# Redesigning a nanobody around an exposed tyrosine

On one face of this target, a tyrosine sits in a loop with its ring open to a binding partner. Positively charged side chains lie close by, and so do negatively charged ones, so a binder here has to satisfy an aromatic ring and both kinds of charge.

The target is a DUF4160 domain-containing protein from Phycisphaerae, and the binder is a nanobody, a single antibody domain that grips mainly through three loops, CDR1, CDR2 and CDR3. The structures here are computed, and so is every verdict on whether a replacement strengthens, weakens or preserves binding; nothing is measured. Whether any of these designs really binds is unknown.

Target sequence: MPVVFRVGSLVFYFYSNEGNEPPHIHVRKGKGENESVGKWWLADGSSVFAEGFTNAELRTIRSTVLTRRQELIDAWNTHFSN

Starting binder sequence: QVQLVESGGGVVQPGRSLRLSCAASGSTFYLDEMGWYRQAPGKQRELVASIYGSRRYKNYADSVKGRFTISRDNSKNTMYLQMNSLKPEDTAVYYCYAVYDLSDDPLYVDLETYWGQGTQVTVSS

Predicted structure:
Amino acid sequence: MPVVFRVGSLVFYFYSNEGNEPPHIHVRKGKGENESVGKWWLADGSSVFAEGFTNAELRTIRSTVLTRRQELIDAWNTHFSN
Amino acid sequence: QVQLVESGGGVVQPGRSLRLSCAASGSTFYLDEMGWYRQAPGKQRELVASIYGSRRYKNYADSVKGRFTISRDNSKNTMYLQMNSLKPEDTAVYYCYAVYDLSDDPLYVDLETYWGQGTQVTVSS
């Protein structure tokens, strides 16, 4: 299952076939033309890119990534180690 | 159903250029990402370049930055890889890929990756 967890309408997920990139998490809100989408590095919570999110949502995402960083890294290692 | 067709590979001398194309057809699903992987004999498949659905965000392997440019023509559902200043180390089979989300539920993600057949790029004198 590619979804790791949800915070309200924010969906945190991994791709199934990520390459040799450092650990990261994708975040989406909605689908289609009005979606918000982005990618964050798990090492420091910095964004790779972020499109369509409000400033409040960006703060929520960064806070969530940093607060749950070890959980997300463990999930990454489990998802891509097999 | 989803079909990805690469073209533009070939044999060239070092320092020359090639342009790869990848035409996608057969899908009404949400397109999340497109890109290129390559695989040289005896090596693992490696990401070369990717372009996110919004077309604002592009990612390149360090080994190709400044030489390769990925682009997408949304009206033709076609992606391109412009490869300049080619080196023998760029010799590989190049595969285009596309990641579609098969779920229309905004709270779910059901990603499926589709691959092209591959196109050979050979850089040799």

Residues are numbered sequentially along each chain, not by an antibody scheme. The tyrosine is the target's Y15. In the starting model, the binder's D32, E33 and L111 all touch it. The binder's D101 forms salt bridges with the target's R28 and K31, and its Y52 and Y57 rest against the target's F49.

Each step tries one or more replacements on the current lead, the best design so far. Try guessing the outcome from each heading before reading on.

## Step 1: D32W, E33D and Y57L

If you make D32W, E33D and Y57L together in this binder, predicted binding to the target goes down. The current lead stays as it was.

D32 and E33 sit in CDR1. D32 hydrogen-bonds to the target's Y15 and forms a salt bridge with its R28, while E33 lies against Y15 with its negative charge close to the target's E18. Y57, in CDR2, rests on the target's F49. The model does not settle on a reliable placement for the variant, so its new contacts can't be read. One plausible reason for the drop is that tryptophan is much bulkier than aspartate and may not fit at 32, but the three replacements are not separated.

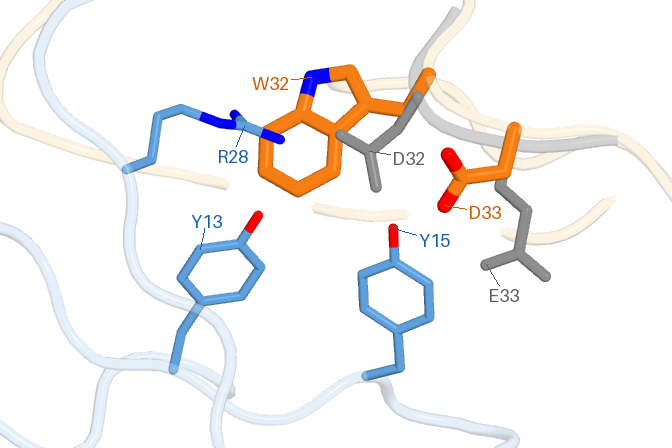
Close-up of D32W and E33D laid onto the earlier design's pose, near the target's Y13, Y15 and R28, with old side chains in gray, new ones in orange and the target's residues in blue. Throughout, dashed lines are the polar contacts of just the one model drawn; some don't hold up in repeat predictions, and the text doesn't count them.

## Step 2: E33A and Y108E

The variant with E33A and Y108E is predicted to bind far more strongly. It becomes the current lead.

In CDR1, E33 touches the target's Y15 but holds a negative charge near the target's E18. Alanine removes that charge and keeps only a light contact with Y15. In CDR3, Y108 contributes a hydrogen bond from its backbone to the target's K31. Glutamate keeps that bond and adds a salt bridge with the target's R6. Elsewhere, the binder's S54 gains hydrogen bonds to the target's G32 and E35.

The likely reason is better charge matching: one repulsion removed, one attraction gained. How much each replacement contributes is unknown.

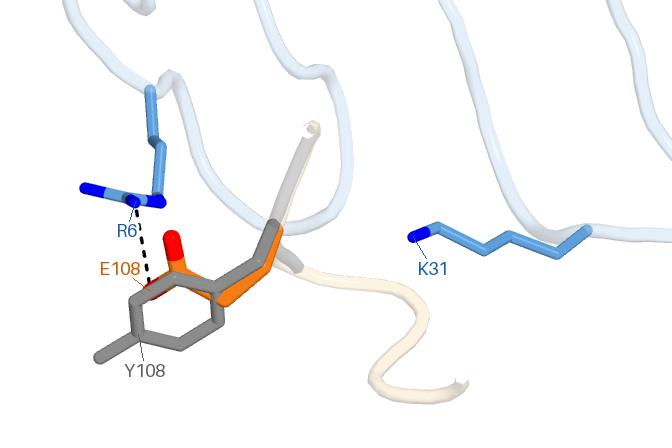
Close-up of Y108E near the target's R6 and K31.

## Step 3: G53H and D101I

With G53H and D101I, the binder is expected to bind less tightly. The current lead is kept.

G53, in CDR2, only grazes the target's E35, and histidine does no more. The clearer change is in CDR3, where D101 forms salt bridges with the target's R28 and K31. Isoleucine still lies against both, but without a charge to pair with theirs. The new hydrogen bonds of S54 also disappear, while Y30 and Y57 pick up some contact.

Losing a negative charge that pairs with two positive ones probably hurts, though G53H may share the blame.

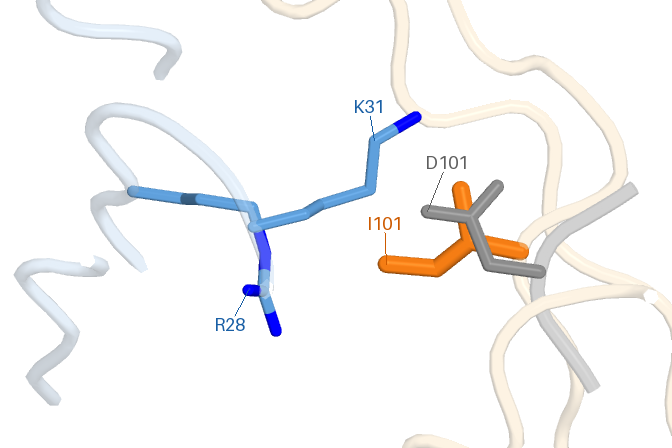
Close-up of D101I near the target's R28 and K31.

## Step 4: Y52Q

The short version for Y52Q: a predicted loss of binding. The current lead does not change.

This replacement is made alone, so the result belongs to position 52. Y52 sits in CDR2, where its ring rests against the target's Y15, H26 and F49 and its side chain hydrogen-bonds to the target's E18. Glutamine finds hydrogen bonds to Y15 and H26 and still touches Y15 and F49, but it loses the bond to E18.

Glutamine is polar and has no ring, so it is probably a poorer partner for a patch rich in aromatic side chains.

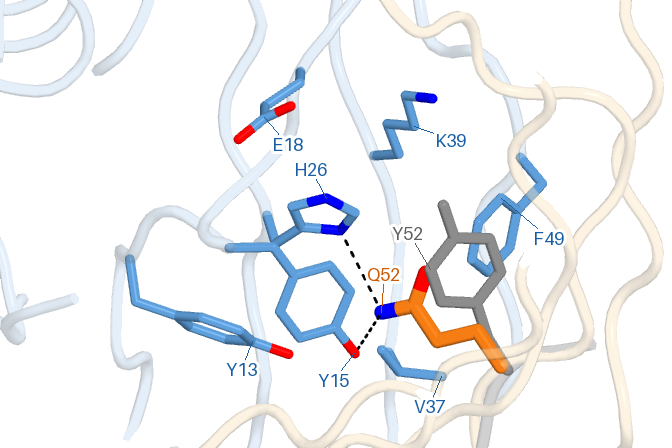
Close-up of Y52Q among the target's Y15, E18, H26 and F49.

## Step 5: D32S

The D32S variant is predicted to bind more strongly than the current lead, and it takes over as the new one.

This is another single replacement, back in CDR1. D32 hydrogen-bonds to the target's Y15 and pairs with its R28, but in the current lead it also brings its negative charge close to the target's E35. Serine keeps the hydrogen bond to Y15 and gives up the salt bridge. Nearby, the binder's Y30 now rests against the target's G32 and E35.

Relief from the repulsion with E35 probably outweighs the lost pairing with R28.

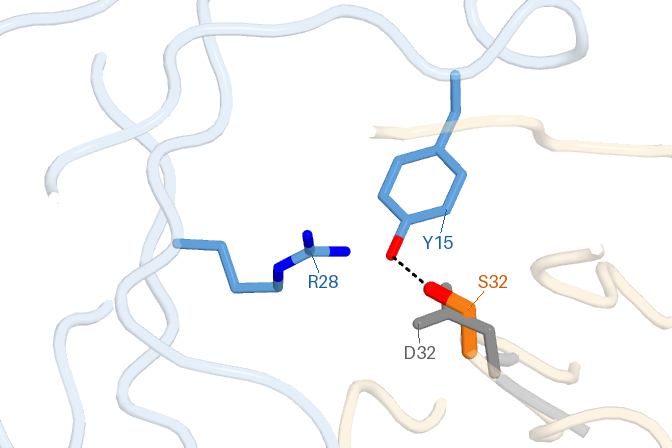
Close-up of D32S near the target's Y15 and R28.

## Step 6: Y30G and R55Q

Put simply, Y30G with R55Q is predicted to make this binder stick to the target less tightly. The current lead remains in place.

Y30, in CDR1, lies against the target's G32 and E35 and hydrogen-bonds to E35. Glycine has no side chain, and those contacts vanish. R55, in CDR2, hydrogen-bonds to the backbone of E35 and rests on the target's E51. Glutamine keeps only the contact with E51.

Both replacements remove contacts around E35, which probably explains the drop, but the step can't say which matters more.

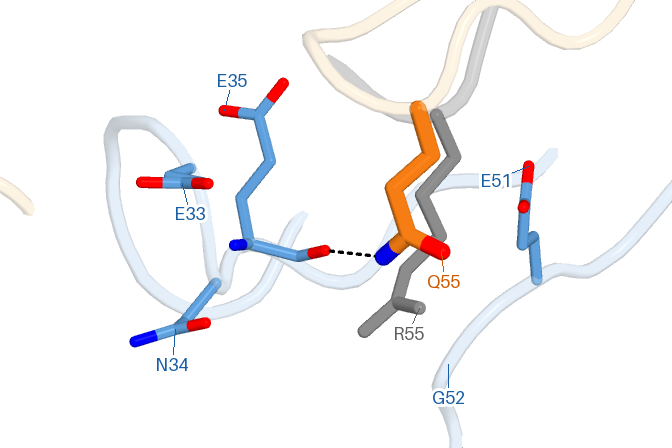
Close-up of R55Q near the target's E35 and E51.

## Step 7: F29G, K58R and V99T

If you make F29G, K58R and V99T in this binder, predicted binding to the target goes up. All three are carried forward in the new current lead.

F29, in CDR1, and K58, in CDR2, have no lasting contact with the target, and neither do their replacements. V99, in CDR3, rests against the target's Y15, and threonine does the same. Around them the changes are small: the binder's V109 now touches the target's P2, while T113 lets go of N17.

These contacts don't explain the gain, and no one replacement can be given the credit.

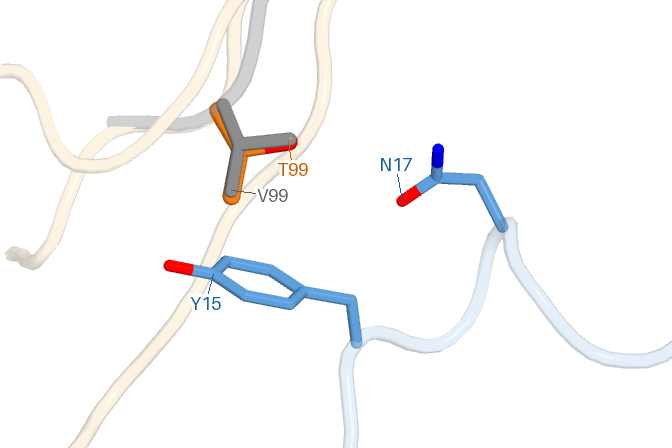
Close-up of V99T near the target's Y15 and N17.

## Step 8: T28L and M34S

The variant with T28L and M34S is predicted to bind about as strongly. With no gain, it is not carried forward.

Both positions are in CDR1, and neither touches the target before or after. The shifts are elsewhere: the binder's L111 reaches the target's M1 and T113 returns to N17, while V109 loses P2.

With no direct contact at stake, a flat result is unsurprising.

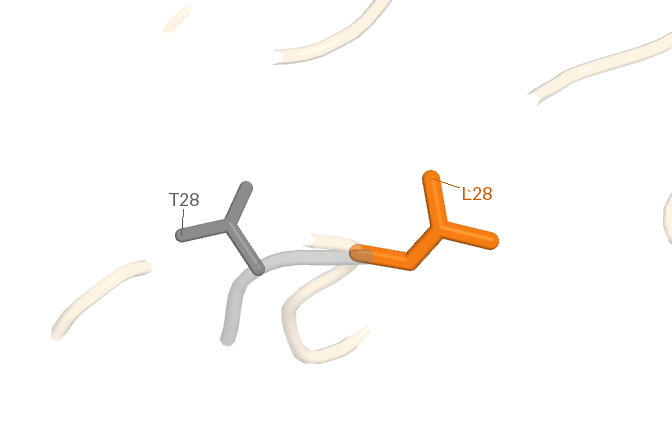
Close-up of T28L, with no target residue close enough to be drawn.

## Step 9: R55K and Y97K

With R55K and Y97K, the binder is expected to bind far less tightly. The current lead holds.

R55 rests on the target's E51. Lysine, though also positively charged, leaves E51 and only skims E33. In CDR3, Y97 lies against the target's N17, and lysine there makes only glancing contact. The binder's Y37, a framework residue, also loses its hydrogen bonds to N17.

Swapping a broad aromatic ring for a flexible, charged chain at 97 may loosen the grip around N17, but R55K changes at the same time.

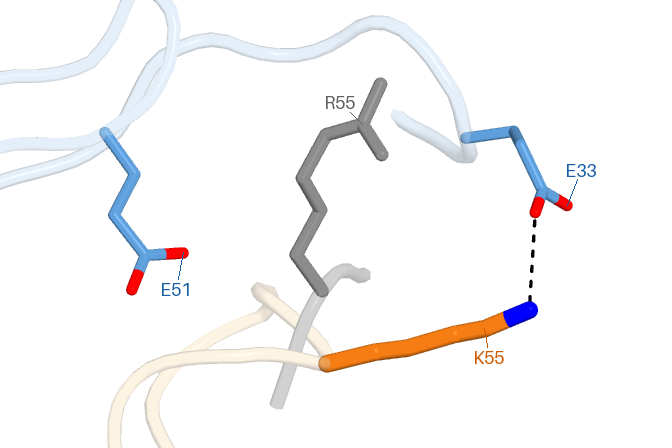
Close-up of R55K near the target's E33 and E51.

## Step 10: M34S

The short version for M34S: no real change predicted. The current lead stays.

Here the CDR1 replacement from step 8 is tried alone. Neither methionine nor serine at 34 touches the target. The binder's T113 gains contact with the target's N17, and S32 loses the hydrogen bond from its backbone to Y15.

Position 34 probably has little direct say in binding, which agrees with the earlier pair.

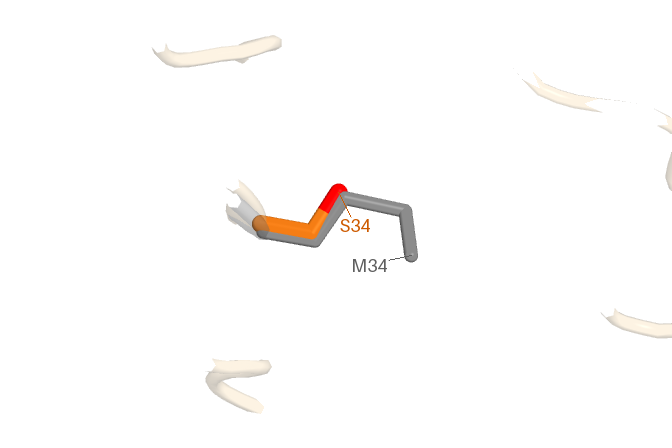
Close-up of M34S, with no target residue close enough to be drawn.

## Step 11: E108D and L111Y

The variant with E108D and L111Y is predicted to bind less strongly than the current lead, which is therefore retained.

Both positions are in CDR3. Aspartate at 108 keeps the negative charge, the salt bridge with the target's R6 and the backbone hydrogen bonds to R28 and K31. Tyrosine at 111 still rests against the target's Y13 and Y15, as leucine did. The losses lie elsewhere: D101 no longer pairs with R28, and P106 leaves G30.

The larger, more polar tyrosine may disturb the neighboring contacts, but aspartate's shorter side chain could be responsible instead.

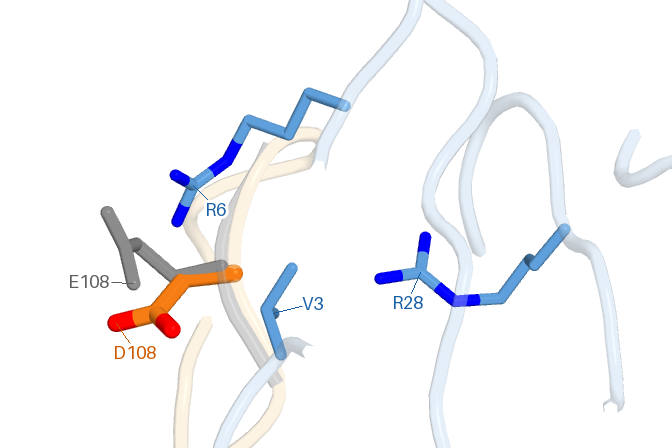
Close-up of E108D near the target's R6 and R28.

## Step 12: S32E, G53S and T99V

Put simply, S32E, G53S and T99V together are predicted to make this binder stick to the target far less tightly. The current lead survives.

On paper, glutamate at 32 gains a lot: hydrogen bonds to the target's Y13 and Y15 and a salt bridge with R28. It also puts a negative charge back near the target's E35, and the binder's Y30 loses its contacts with E35. Serine at 53 makes only slight contact, and valine at 99 still rests against Y15.

The restored repulsion with E35 is a likely cause, in line with D32S, but the other two replacements can't be cleared.

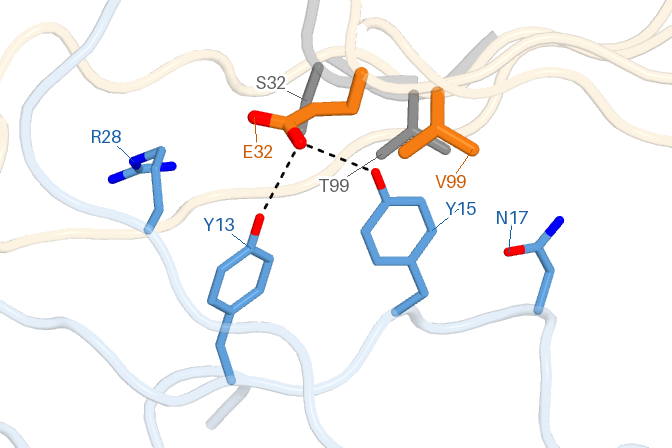
Close-up of S32E and T99V near the target's Y13, Y15 and R28.

## Step 13: Y52T, T99L and D104W

If you make Y52T, T99L and D104W in this binder, predicted binding to the target goes down a long way. The current lead is unchanged.

Y52 touches the target's Y15, E18, H26 and F49, T99 rests against Y15, and D104, in CDR3, only brushes K31. The model gives no trustworthy placement for the variant, so the new contacts are unknown.

Threonine at 52 removes the aromatic ring, as glutamine did, and that probably contributes. T99L and D104W remain possible causes too.

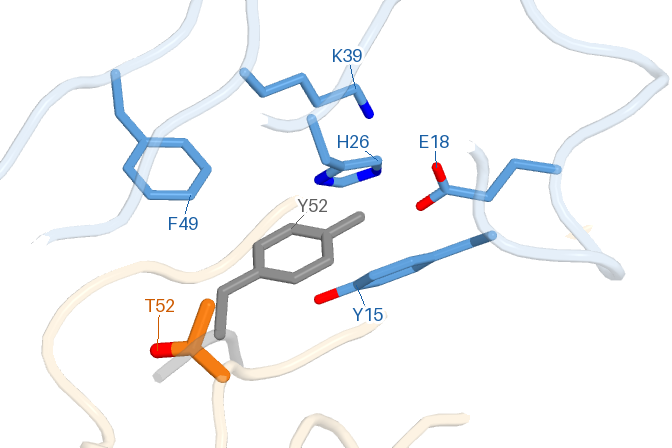
Close-up of Y52T near the target's Y15, E18, H26 and F49.

## Step 14: Y52A and D101E

The variant with Y52A and D101E is predicted to bind far less strongly. The current lead stands.

The model now seats the binder differently on the target. Alanine at 52 touches the target's T67 instead of the aromatic patch, and glutamate at 101 pairs with R59 and R62 instead of R28 and K31.

Glutamate keeps the negative charge at 101, so the loss of the ring at 52 may be what frees the binder to shift. That remains a guess, since the longer side chain at 101 could also contribute.

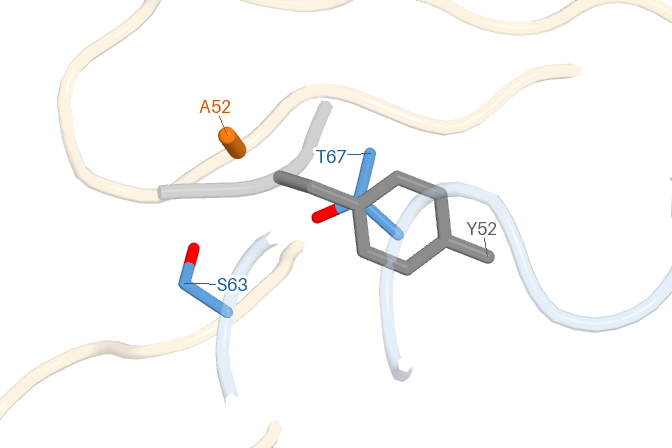
Close-up of Y52A, with the old binder laid onto the new pose, near the target's S63 and T67.

## Step 15: Y30D, L111F and T113I

With Y30D, L111F and T113I, the binder is expected to bind about as tightly. The current lead is not replaced.

Aspartate at 30 gives up tyrosine's contacts with the target's G32 and E35 but forms a salt bridge with K31. Phenylalanine at 111 still rests against Y13 and Y15. Isoleucine at 113, in CDR3, sits more firmly against N17 than threonine did. Against that, the backbones of D105 and E108 lose their hydrogen bonds to K31.

Gains and losses probably offset each other, and individual effects could be hidden in the total.

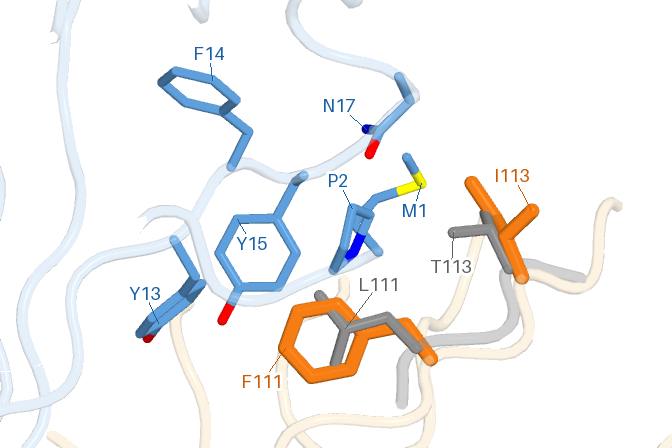
Close-up of L111F and T113I near the target's Y13, Y15 and N17.

## Step 16: R56S

The short version for R56S: no real change predicted. The current lead is kept.

R56 is in CDR2 but has no lasting contact with the target, and neither does serine. Even losing a full positive charge makes little predicted difference, probably because the side chain makes no lasting contact to lose.

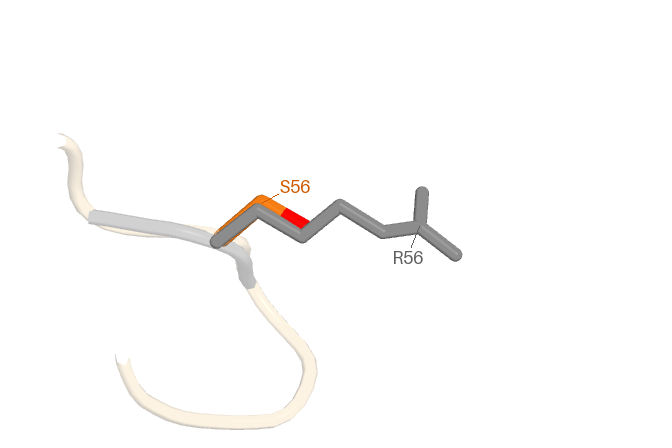
Close-up of R56S, with no target residue close enough to be drawn.

## The final design

The best design overall is the lead from step 7. It carries F29G, D32S, E33A, K58R, V99T and Y108E, and it is predicted to bind far more strongly than the starting binder.

Final binder sequence: QVQLVESGGGVVQPGRSLRLSCAASGSTGYLSAMGWYRQAPGKQRELVASIYGSRRYRNYADSVKGRFTISRDNSKNTMYLQMNSLKPEDTAVYYCYATYDLSDDPLEVDLETYWGQGTQVTVSS

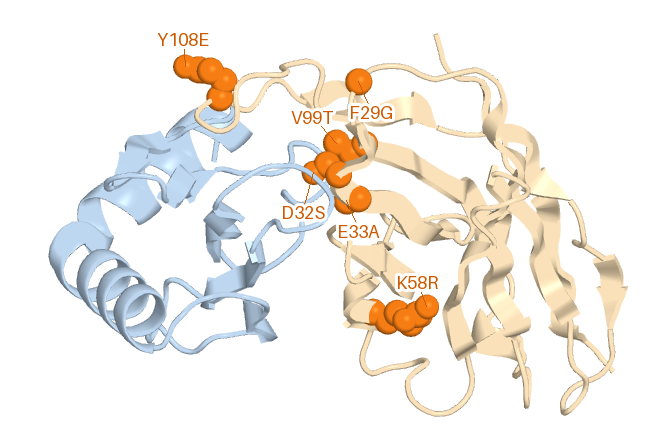
The whole final complex, with the target in pale blue, the binder in pale orange and the side chains that differ from the start as orange spheres.

## What this target wants from a binder

The predictions favor a large aromatic side chain at position 52, facing the target's Y15, H26 and F49. Glutamine alone weakens predicted binding there, and the combinations carrying threonine or alanine do worse still.

In CDR1, they favor a small, uncharged side chain at 32. Serine alone improves on aspartate, while glutamate appears in a much weaker predicted combination despite its extra contacts. Alanine at 33 fits the same idea of keeping negative charge away from the target's E18 and E35, though it arrives together with Y108E.

In CDR3, negative charge belongs opposite the target's basic residues: aspartate at 101 facing R28 and K31, and glutamate at 108 facing R6. Support for both comes from combined replacements. At 111, leucine serves well; phenylalanine appears in a combination that holds level, tyrosine in one that falls.

Around the edge, the predictions lean toward keeping R55 and Y97, with the evidence again shared between replacements. Tyrosine at 30 makes useful contacts, but aspartate may be tolerated. Threonine at 99 is part of the best design for reasons the contacts don't show. Positions 34 and 56 look free to vary, at least to serine.

Above all, avoid judging a replacement by the contacts it adds. A new salt bridge can come with a new repulsion, so check every charged neighbor on the target before placing a charge.